Nanobody Swaps Against a DUF6894 Family Protein: Worked Problems

The target is a DUF6894 family protein from an unclassified Bradyrhizobium, and the binder is a nanobody, each numbered sequentially along its chain.

Target sequence: MMRHPHFPSMPHYHFELANGHRIPDPRGLDCKDNEDAIAKAHQIANAMAVEVGETPRCLVVVDDEGNDLCKVPIALSP

Starting nanobody, the first working design: QVQLVESGGGSAQPGGSLRLSCAVSGSDFIILSAGWFRQAPGKQRELVARISVVADKINYADSVKGRFTISRDNGWNTVYLQSNSLKPEDSAVYYCNVRVINLVNVEKYDYWGQGTQVTVSS

A model of the two together, with the target as the first chain:
């Protein structure tokens, strides 16, 4: 008889900082799906904007297969 | 949550060297900056060296420029302070500090290690 001991794991994503080089996010975060990860990336980028100097930077959402899903600019709010 | 553990402190002769390490562990965060502070008895804690990950800048206290070097591994699991040409005035408790963004609630936090003693004798 099949038992139901565990929920399926959520997809895992990495949020890498890009500023001429890629700075890895080795820990990552479980998100519901690609759309959720991209929305999270926008929240993170907004929070980082206060920390950014004059150099333009982006936050890259990377899935667990290594694909770049999205680049989110890190900038002060318009 | 984030835990920081310093190591590599100890005693040195003037002109000697020590390499301090800060092991960073935990989950669900991105490091914004990492650095080393120090505090001697009866004095305020002061910045020694800091890497701003997002700003891609390194800052040193004037008193350690040219003698101390801050660095880290590629994954930001360890932050280092190479402390060369040590002087008696470098004697202090050295603290690792990491400023993070928590990925779950998107809030910023500062974490501190327990400190490691550096003693430079005459």
């Amino acid at each position: 008889m099949m038992r139901h001991p565990h929920f399926p794991s959520m997809p895992h994503y990495h949020f890498e900082l890009a500023n001429g080089h890629r700075i890895p996010d080795p820990r990552g975060l479980d998100c519901k799906d690609n759309e959720d990860a991209i929305a999270k990336a926008h929240q993170i980028a907004n929070a980082m904007a206060v920390e950014v100097g004059e150099t333009p930077r982006c936050l890259v959402v990377v899935d667990d297969e290594g694909n770049d899903l999205c680049k989110v600019p890190i900038a002060l709010s318009p | 949550q984030v835990q920081l553990v310093e190591s590599g402190g100890g005693s040195a002769q003037p002109g000697g060297s020590l390499r301090l390490s800060c092991a960073v562990s935990g989950s669900d965060f991105i490091i914004l900056s990492a650095g080393w502070f120090r505090q001697a008895p009866g004095k305020q804690r002061e910045l020694v060296a800091r890497i701003s990950v997002v700003a891609d800048k390194i800052n040193y206290a004037d008193s350690v420029k040219g003698r101390f070097t801050i660095s880290r591994d590629n994954g930001w699991n360890t932050v280092y302070l190479q402390s060369n040409s040590l002087k008696p005035e470098d004697s202090a408790v050295y603290y690792c500090n990491v400023r993070v963004i928590n990925l779950v609630n998107v809030e910023k936090y500062d974490y501190w290690g327990q400190g490691t003693q550096v003693t430079v004798s005459s």

Every structure, gain, loss and tie described here is a computational estimate, not a measurement.

1. Problem. In CDR2, the binder's Asp56 only grazes the target's Asn19 and Arg57. The swap is p.Asp56Trp, trading a small acid for a large aromatic. Is this mutant predicted to be the better binder?

Solution. No, it is predicted to be comparable, so the working design stays as it was. Trp56 now packs against the target's Asn19 and Ile23. The likely reading is that the new aromatic contact roughly pays for the lost charge, which was doing little here.

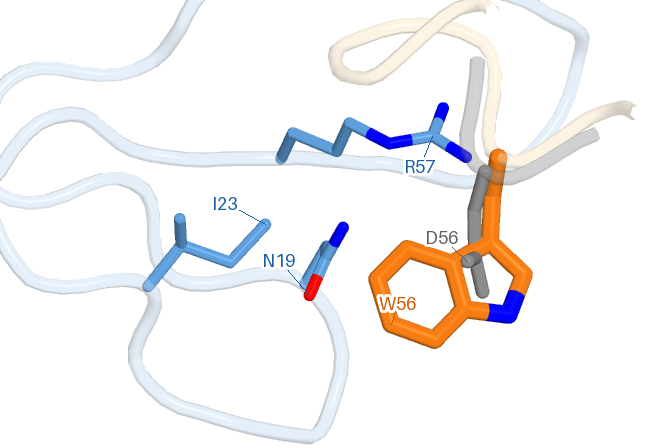
Close-up of p.Asp56Trp, with the old side chain in gray, the new one in orange and the target's Asn19, Ile23 and Arg57 in blue. In every panel, a dashed line is a polar contact in that particular model; the text goes by what most predictions agree on, which may be fewer bonds.

2. Problem. Leu32, in CDR1, rests against the target's Met48 and Glu51. The swap is p.Leu32Gly, which removes the side chain altogether. Does it reduce the predicted affinity for the target?

Solution. Yes, the model expects weaker binding, and the working design is kept. Gly32 makes no lasting contact with the target. A few contacts appear elsewhere, including one from the backbone of the binder's Gly26 to the target's Arg27, but they don't make up the difference. Glycine probably fails here because it has no greasy surface to offer Met48.

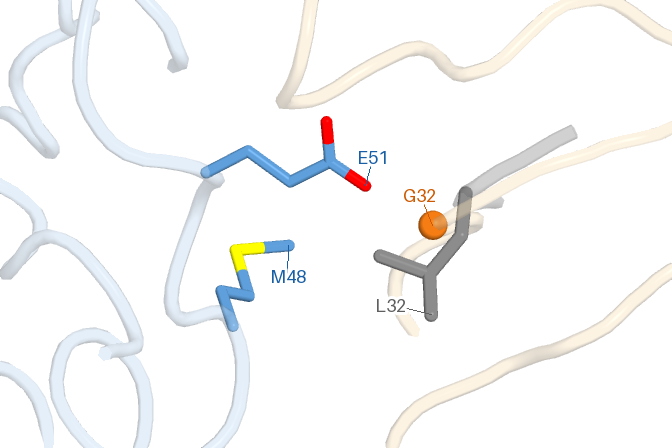
Close-up of p.Leu32Gly beside the target's Met48 and Glu51.

3. Problem. Val54, in CDR2, packs against the target's Glu51 and Val52, while its backbone hydrogen-bonds to Arg57. The swap is p.Val54Gln, greasy to polar. Gain, loss or no change in predicted binding?

Solution. No change, and the working design stands. Gln54 hydrogen-bonds to the target's Asn19 and Arg57 and also lies against Arg57. One set of contacts seems to have been exchanged for another of similar worth, since a polar amide suits these polar neighbors.

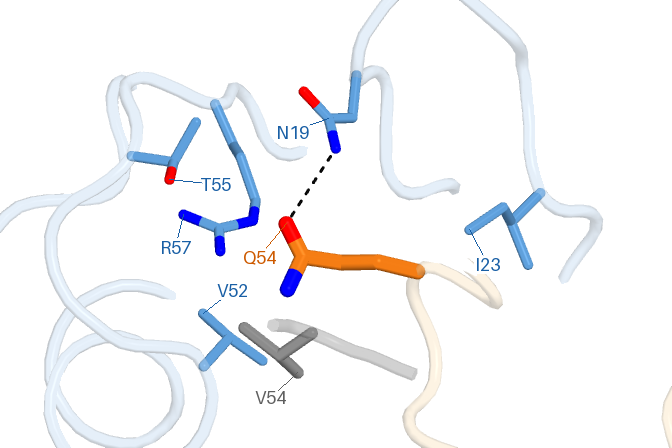
Close-up of p.Val54Gln, the old binder laid onto the new pose, with the target's Asn19, Ile23, Val52, Thr55 and Arg57.

4. Problem. Two CDR3 swaps come together: p.Ile101Leu and p.Val104Thr. Ile101 packs on the target's Ala47 and Met48, and the backbone of Val104 hydrogen-bonds to Lys40. What is the predicted effect on binding?

Solution. Neutral, so nothing is carried forward. Leu101 packs on the target's Ile44 and Ala47, and residue 104 keeps its backbone bond to Lys40. That fits the chemistry: leucine is as greasy as isoleucine, and a bond made by the backbone can survive a change of side chain.

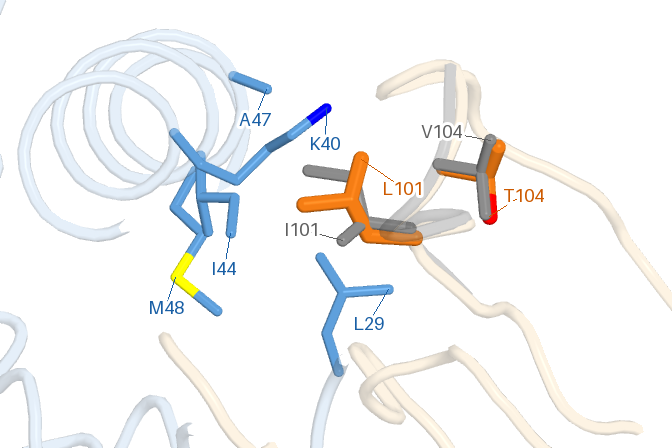
Close-up of p.Ile101Leu and p.Val104Thr, with the target's Leu29, Lys40, Ile44, Ala47 and Met48.

5. Problem. This mutant pairs p.Phe29Leu in CDR1 with p.Leu103Phe in CDR3. Phe29 packs on the target's Arg27. Leu103 packs on Leu29 and Ile44, and its backbone bonds to Lys40. Claim: the pair is predicted to bind better than the working design. Agree or disagree?

Solution. Disagree; it is predicted to bind worse, and the working design remains. Yet Leu29 still packs on the target's Arg27, and Phe103 keeps its old contacts while adding Phe15. The contacts don't explain the loss, and the pair can't say which swap is responsible.

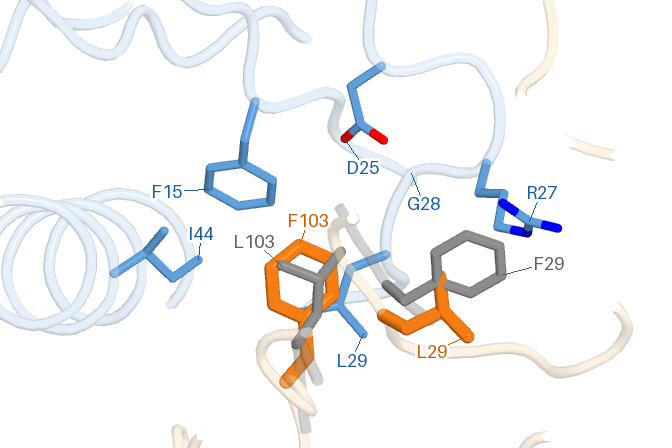
Close-up of p.Phe29Leu and p.Leu103Phe, with the target's Phe15, Asp25, Arg27, Gly28, Leu29 and Ile44.

6. Problem. Here p.Gly26Asn in CDR1 joins p.Val54Asp in CDR2. Gly26 only brushes the target's Arg27; Val54 packs on Glu51 and Val52 and bonds to Arg57 through its backbone. Is this mutant predicted to be the better binder?

Solution. No, it comes out about equal by prediction, and the working design holds. The binder settles in a shifted pose. Asp54 forms a salt bridge with the target's Arg57, as opposite charges allow, while Asn26 merely grazes Pro26. Several CDR1 contacts disappear, including those of Phe29 with Arg27 and Ile30 with Met48, which may cancel the benefit.

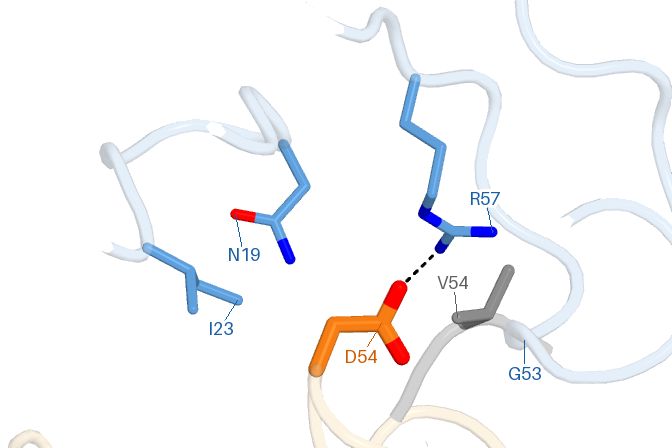
Close-up of p.Val54Asp from the paired mutant, the old binder laid onto the new pose, with the target's Asn19, Ile23, Gly53 and Arg57.

7. Problem. Asp28, in CDR1, packs on the target's Leu29. The swap is p.Asp28Leu, acid to greasy. Does it reduce the predicted affinity?

Solution. No, predicted affinity is left about where it was, and the working design is unchanged. Leu28 has only slight contact with the target's Gly28 and Leu29. Elsewhere, the salt bridge between the binder's Lys108 and the target's Glu51 disappears. Position 28 probably sits too loosely against the target for added greasiness to count.

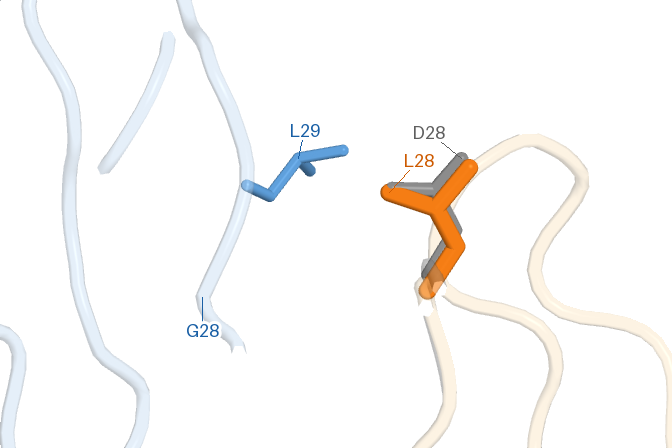
Close-up of p.Asp28Leu near the target's Gly28 and Leu29.

8. Problem. Two swaps again: p.Phe29Val in CDR1 and p.Val106Ser in CDR3. Phe29 packs on the target's Arg27, and Val106 packs on Gln43 and Ile44. Gain, loss or no change in predicted binding?

Solution. A predicted loss; the working design stays. Val29 holds no steady contact, and Ser106 hydrogen-bonds to the target's Gln43 but no longer packs on Ile44. Both side chains are smaller than the ones they replace, so lost packing is a reasonable suspect, though the two effects can't be separated.

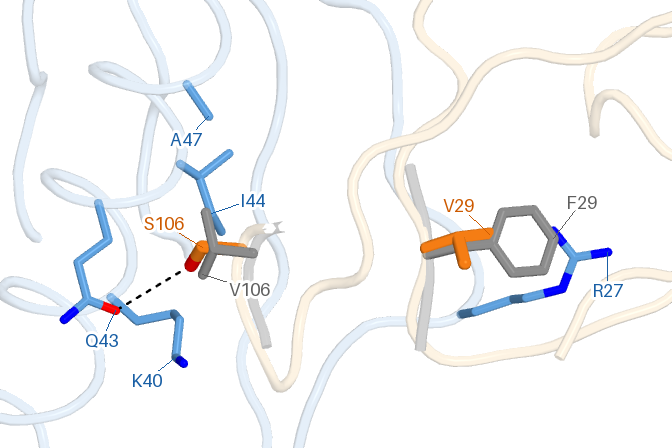
Close-up of p.Phe29Val and p.Val106Ser, with the target's Arg27, Lys40, Gln43, Ile44 and Ala47.

9. Problem. Back to CDR1, where Asp28 packs on the target's Leu29. This time the swap is p.Asp28Pro, which brings in a rigid residue without charge. What is the predicted effect on binding?

Solution. Positive, so Pro28 joins the working design. Its own contacts are thin, just a light touch on the target's Arg27 and Gly28, and Val106 now also packs on Lys40. Those contacts hardly account for the gain. Proline may help by stiffening the loop, but that is a guess.

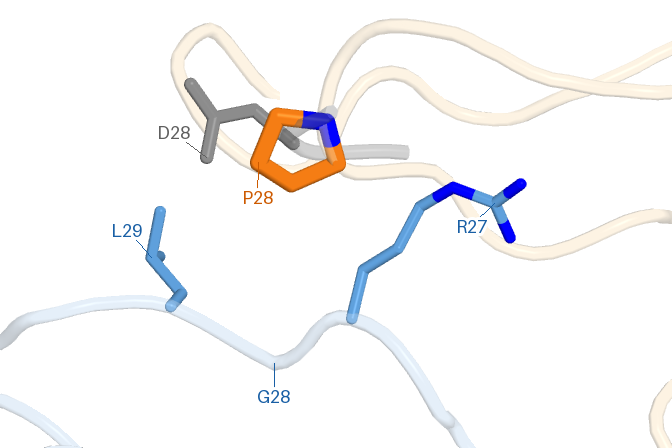
Close-up of p.Asp28Pro, with the target's Arg27, Gly28 and Leu29.

10. Problem. In CDR2, the backbone of Val53 hydrogen-bonds to the target's Asn19. The swap is p.Val53Trp. Claim: this mutant is predicted to bind better than the working design. Agree or disagree?

Solution. Disagree; the two are predicted to be about equal, and Val53 stays. Trp53 keeps the backbone bond and adds packing on the target's Ile23. A greasy ring against a greasy residue is sensible chemistry, but here it appears to bring no net benefit.

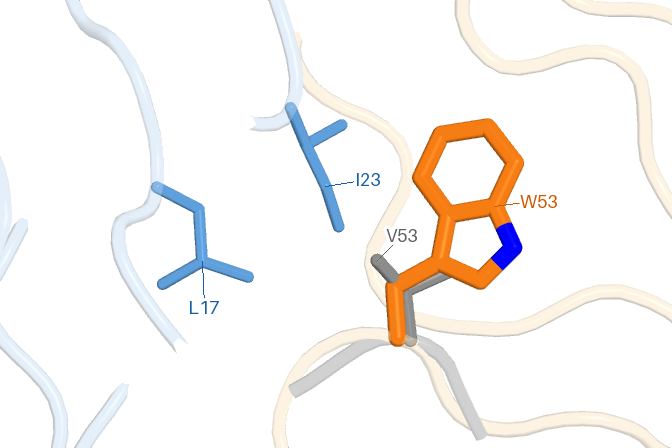
Close-up of p.Val53Trp, with the target's Leu17 and Ile23.

11. Problem. Phe29, in CDR1, packs on the target's Arg27. The swap is p.Phe29Tyr, which keeps the ring and adds a hydroxyl. Is this mutant predicted to be the better binder?

Solution. No, it is predicted to be worse, and Phe29 remains. Tyr29 still packs on the target's Arg27, so the change shows up elsewhere: Ile101 leaves Ala47, Leu103 leaves Leu29 and Val106 leaves Lys40. The added hydroxyl finds no recorded partner, which may be part of the cost.

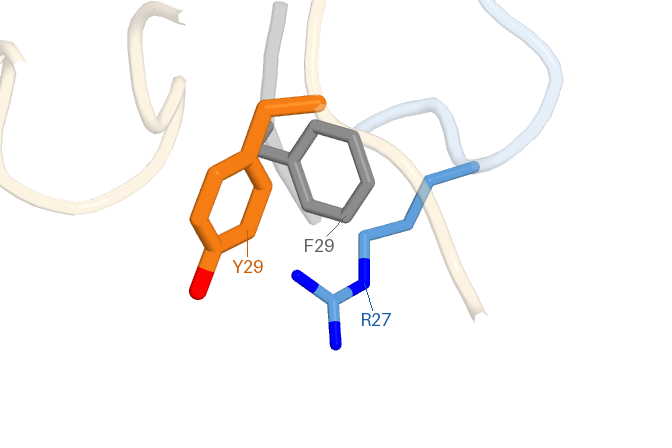
Close-up of p.Phe29Tyr against the target's Arg27.

12. Problem. Val53 returns, its backbone still bonded to the target's Asn19. The swap is p.Val53Asp, greasy to acidic. Does it reduce the predicted affinity?

Solution. No, it raises it, and Asp53 enters the working design beside Pro28. Asp53 forms a salt bridge with the target's Arg57 and packs on Leu17 and Arg57. Nearby, Asp56 hydrogen-bonds to the backbone of Thr55, though the backbones of Val54 and Ala55 let go of Arg57. The likely gain is an acid meeting a base.

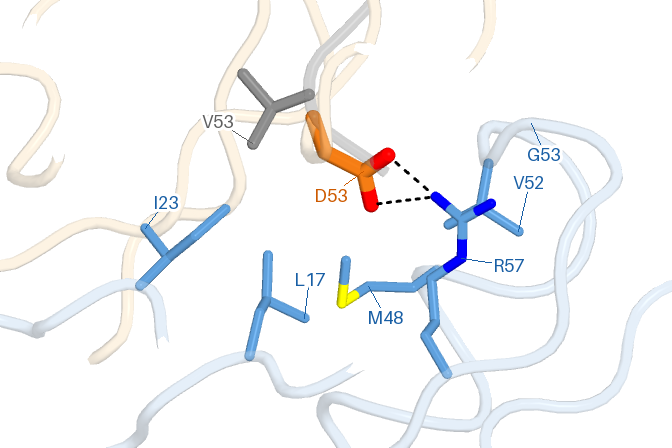
Close-up of p.Val53Asp, with the target's Leu17, Ile23, Met48, Val52, Gly53 and Arg57.

13. Problem. Two CDR2 swaps: p.Asp53Tyr and p.Asp56Arg. Both aspartates now form salt bridges with the target's Arg57. Asp53 also packs on Leu17, while Asp56 packs on Gly53 and Thr55 and hydrogen-bonds to Glu54 and Thr55. Gain, loss or no change in predicted binding?

Solution. A large predicted loss; both aspartates stay. Tyr53 keeps only a backbone bond to the target's Asn19, and Arg56 turns to Asn19 as well. The pair removes two acids facing Arg57 and adds a positive charge nearby, a plausible cause, though neither swap can be blamed alone.

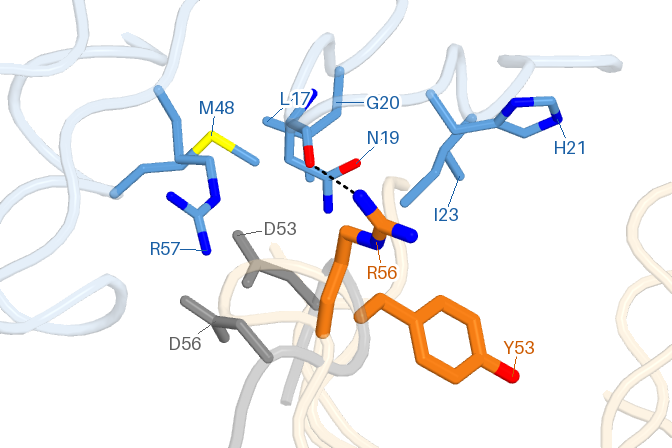
Close-up of p.Asp53Tyr and p.Asp56Arg, with the target's Leu17, Asn19, Gly20, His21, Ile23, Met48 and Arg57.

14. Problem. Arg99, in CDR3, lightly touches the target's Glu51. The swap is p.Arg99Lys, one base for another. What is the predicted effect on binding?

Solution. Neutral, so Arg99 stays. Lys99 has no steady contact with the target. Little was at stake: the original touch was faint, and the positive charge is preserved.

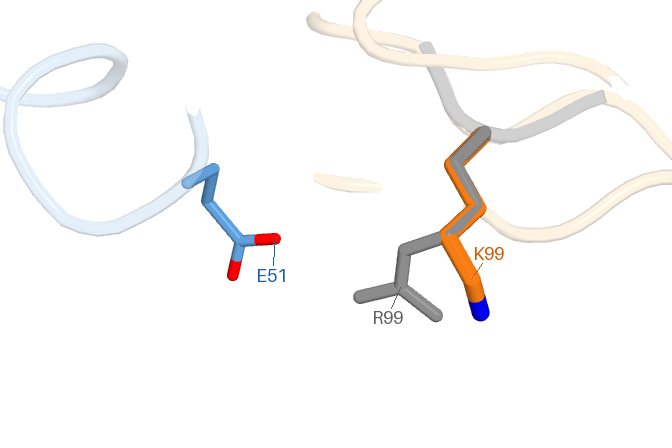
Close-up of p.Arg99Lys near the target's Glu51.

15. Problem. Two CDR3 swaps: p.Val106Ile and p.Lys108Thr. Val106 packs on the target's Lys40, Gln43 and Ile44. Lys108 packs on Ala47 and Glu51, hydrogen-bonds to Ala47's backbone and forms a salt bridge with Glu51. Claim: this mutant is predicted to bind better than the working design. Agree or disagree?

Solution. Disagree; the prediction is weaker binding, and the working design stands. Ile106 still packs on the target's Gln43 and Ile44, but Thr108 makes no steady contact. The backbones of Leu103 and Val104 also lose Lys40. A short, uncharged threonine can't replace lysine's charge, a likely part of the loss, though the swaps weren't separated.

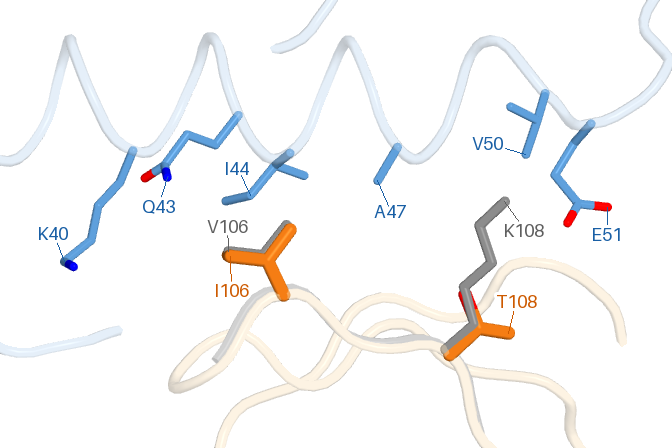
Close-up of p.Val106Ile and p.Lys108Thr, with the target's Lys40, Gln43, Ile44, Ala47, Val50 and Glu51.

16. Problem. This mutant combines p.Phe29Ile in CDR1 with p.Ser52Asn in CDR2. Phe29 now only skims the target's Asp25 and Arg27, and Ser52 has no steady contact. Is it predicted to be the better binder?

Solution. Yes, predicted better, and both swaps join the working design. Asn52 hydrogen-bonds to the target's Glu54, while Ile29 just grazes Asp25. Asparagine's polar amide suits an acidic neighbor, so the new bond may matter, but the credit can't be divided with certainty.

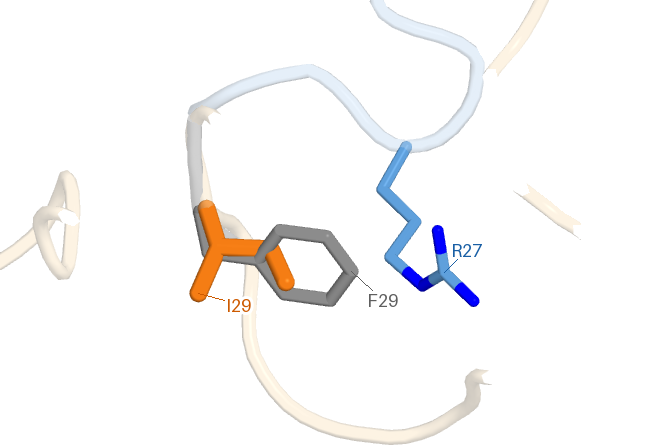
Close-up of p.Phe29Ile, from the paired mutant, near the target's Arg27.

17. Problem. Ile30, in CDR1, lightly touches a largely greasy patch of the target: Phe15, Leu17, Ile44, Met48 and Leu59. The swap is p.Ile30Asn. Does it reduce the predicted affinity?

Solution. Yes, by a large margin, and Ile30 stays. Asn30 makes no steady contact, the pose shifts, and the bond from Asn52 to the target's Glu54 is lost. A polar amide is probably a poor match for such greasy surroundings.

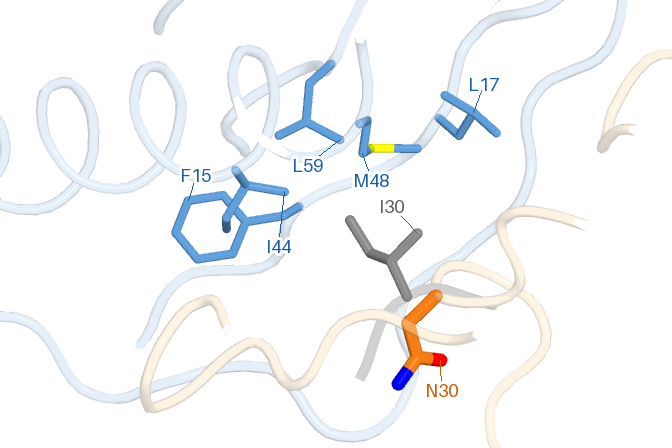
Close-up of p.Ile30Asn, with the target's Phe15, Leu17, Ile44, Met48 and Leu59.

18. Problem. Two neighboring CDR2 swaps: p.Asn52Asp and p.Asp53Val. Asn52 hydrogen-bonds to the target's Glu54; Asp53 packs on Leu17 and Arg57 and forms a salt bridge with Arg57. Gain, loss or no change in predicted binding?

Solution. A large predicted loss, so neither is carried forward. Asp52 has no steady contact, and Val53 packs on the target's Ile23 instead. The pair puts an acid near acidic Glu54 and removes the one paired with Arg57. Both changes look unfavorable, but their shares are unknown.

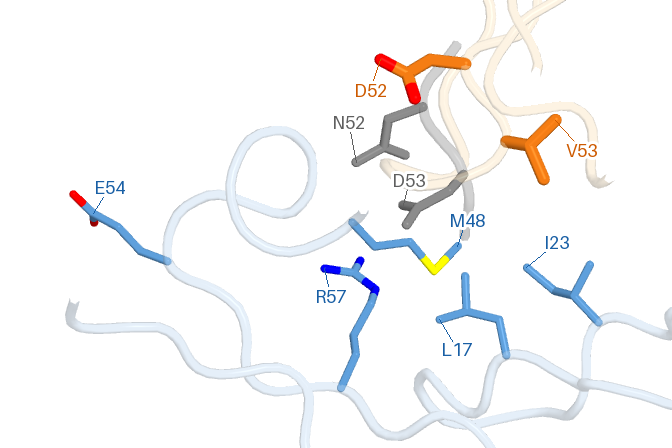
Close-up of p.Asn52Asp and p.Asp53Val, with the target's Leu17, Ile23, Met48, Glu54 and Arg57.

19. Problem. The last mutant joins p.Asp53Gln in CDR2 to p.Ile101Val in CDR3. Asp53 packs on the target's Leu17 and forms its salt bridge with Arg57; Ile101 packs on Ala47 and Met48. What is the predicted effect on binding?

Solution. Negative, and the working design is kept. Gln53 still packs on the target's Leu17 and hydrogen-bonds to Arg57, but without a charge. Val101, one carbon smaller, keeps Ala47 and loses Met48. Either change could contribute.

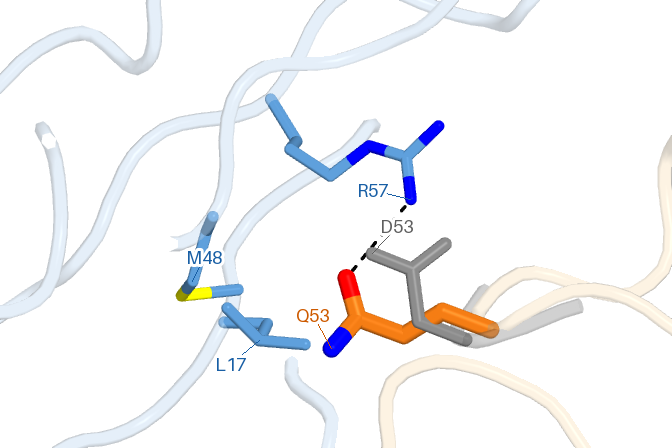
Close-up of p.Asp53Gln, from the paired mutant, with the target's Leu17, Met48 and Arg57.

The overall best is therefore the mutant from problem 16, which carries Pro28, Ile29, Asn52 and Asp53 and is predicted to be far better than the start.

Final nanobody: QVQLVESGGGSAQPGGSLRLSCAVSGSPIIILSAGWFRQAPGKQRELVARINDVADKINYADSVKGRFTISRDNGWNTVYLQSNSLKPEDSAVYYCNVRVINLVNVEKYDYWGQGTQVTVSS

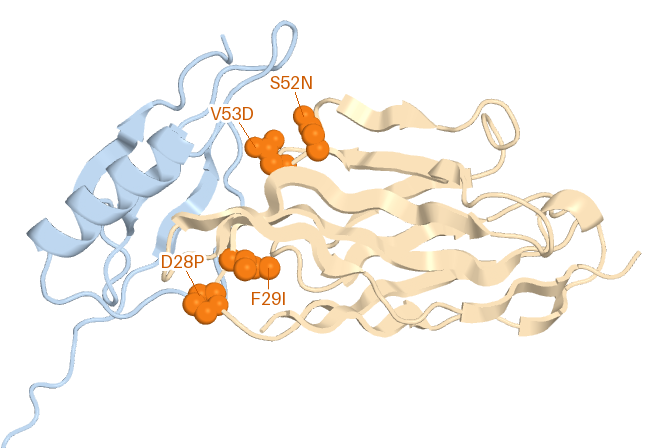
The whole final complex, target in pale blue and binder in pale orange, with the side chains that differ from the start as orange spheres.

What does this target want from a binder? The predictions favor an acid at position 53, facing the target's Arg57. Valine and tryptophan ranked lower or no better there, and the mutants carrying tyrosine, valine or glutamine in its place all lost ground, though each had a second swap. Asp56 also pairs with Arg57 in the final design. Tryptophan was tolerated there before that pairing formed, so the thing to avoid is probably a positive charge. Asn52 looks useful beside the target's Glu54, with the doubt that it arrived together with Ile29.

In CDR1, the predictions favor greasy side chains at 30 and 32, near the target's Met48; asparagine at 30 and glycine at 32 both cost binding. Proline suits 28, for reasons the contacts leave open.

In CDR3, they favor greasy residues at 101, 103 and 106, along the target's Ile44, Ala47 and Met48, and lysine at 108, which reaches Ala47's backbone. The evidence at these positions comes from paired swaps, so it is softer. Positions 54 and 99 appear more forgiving, at least in the designs where they were tried.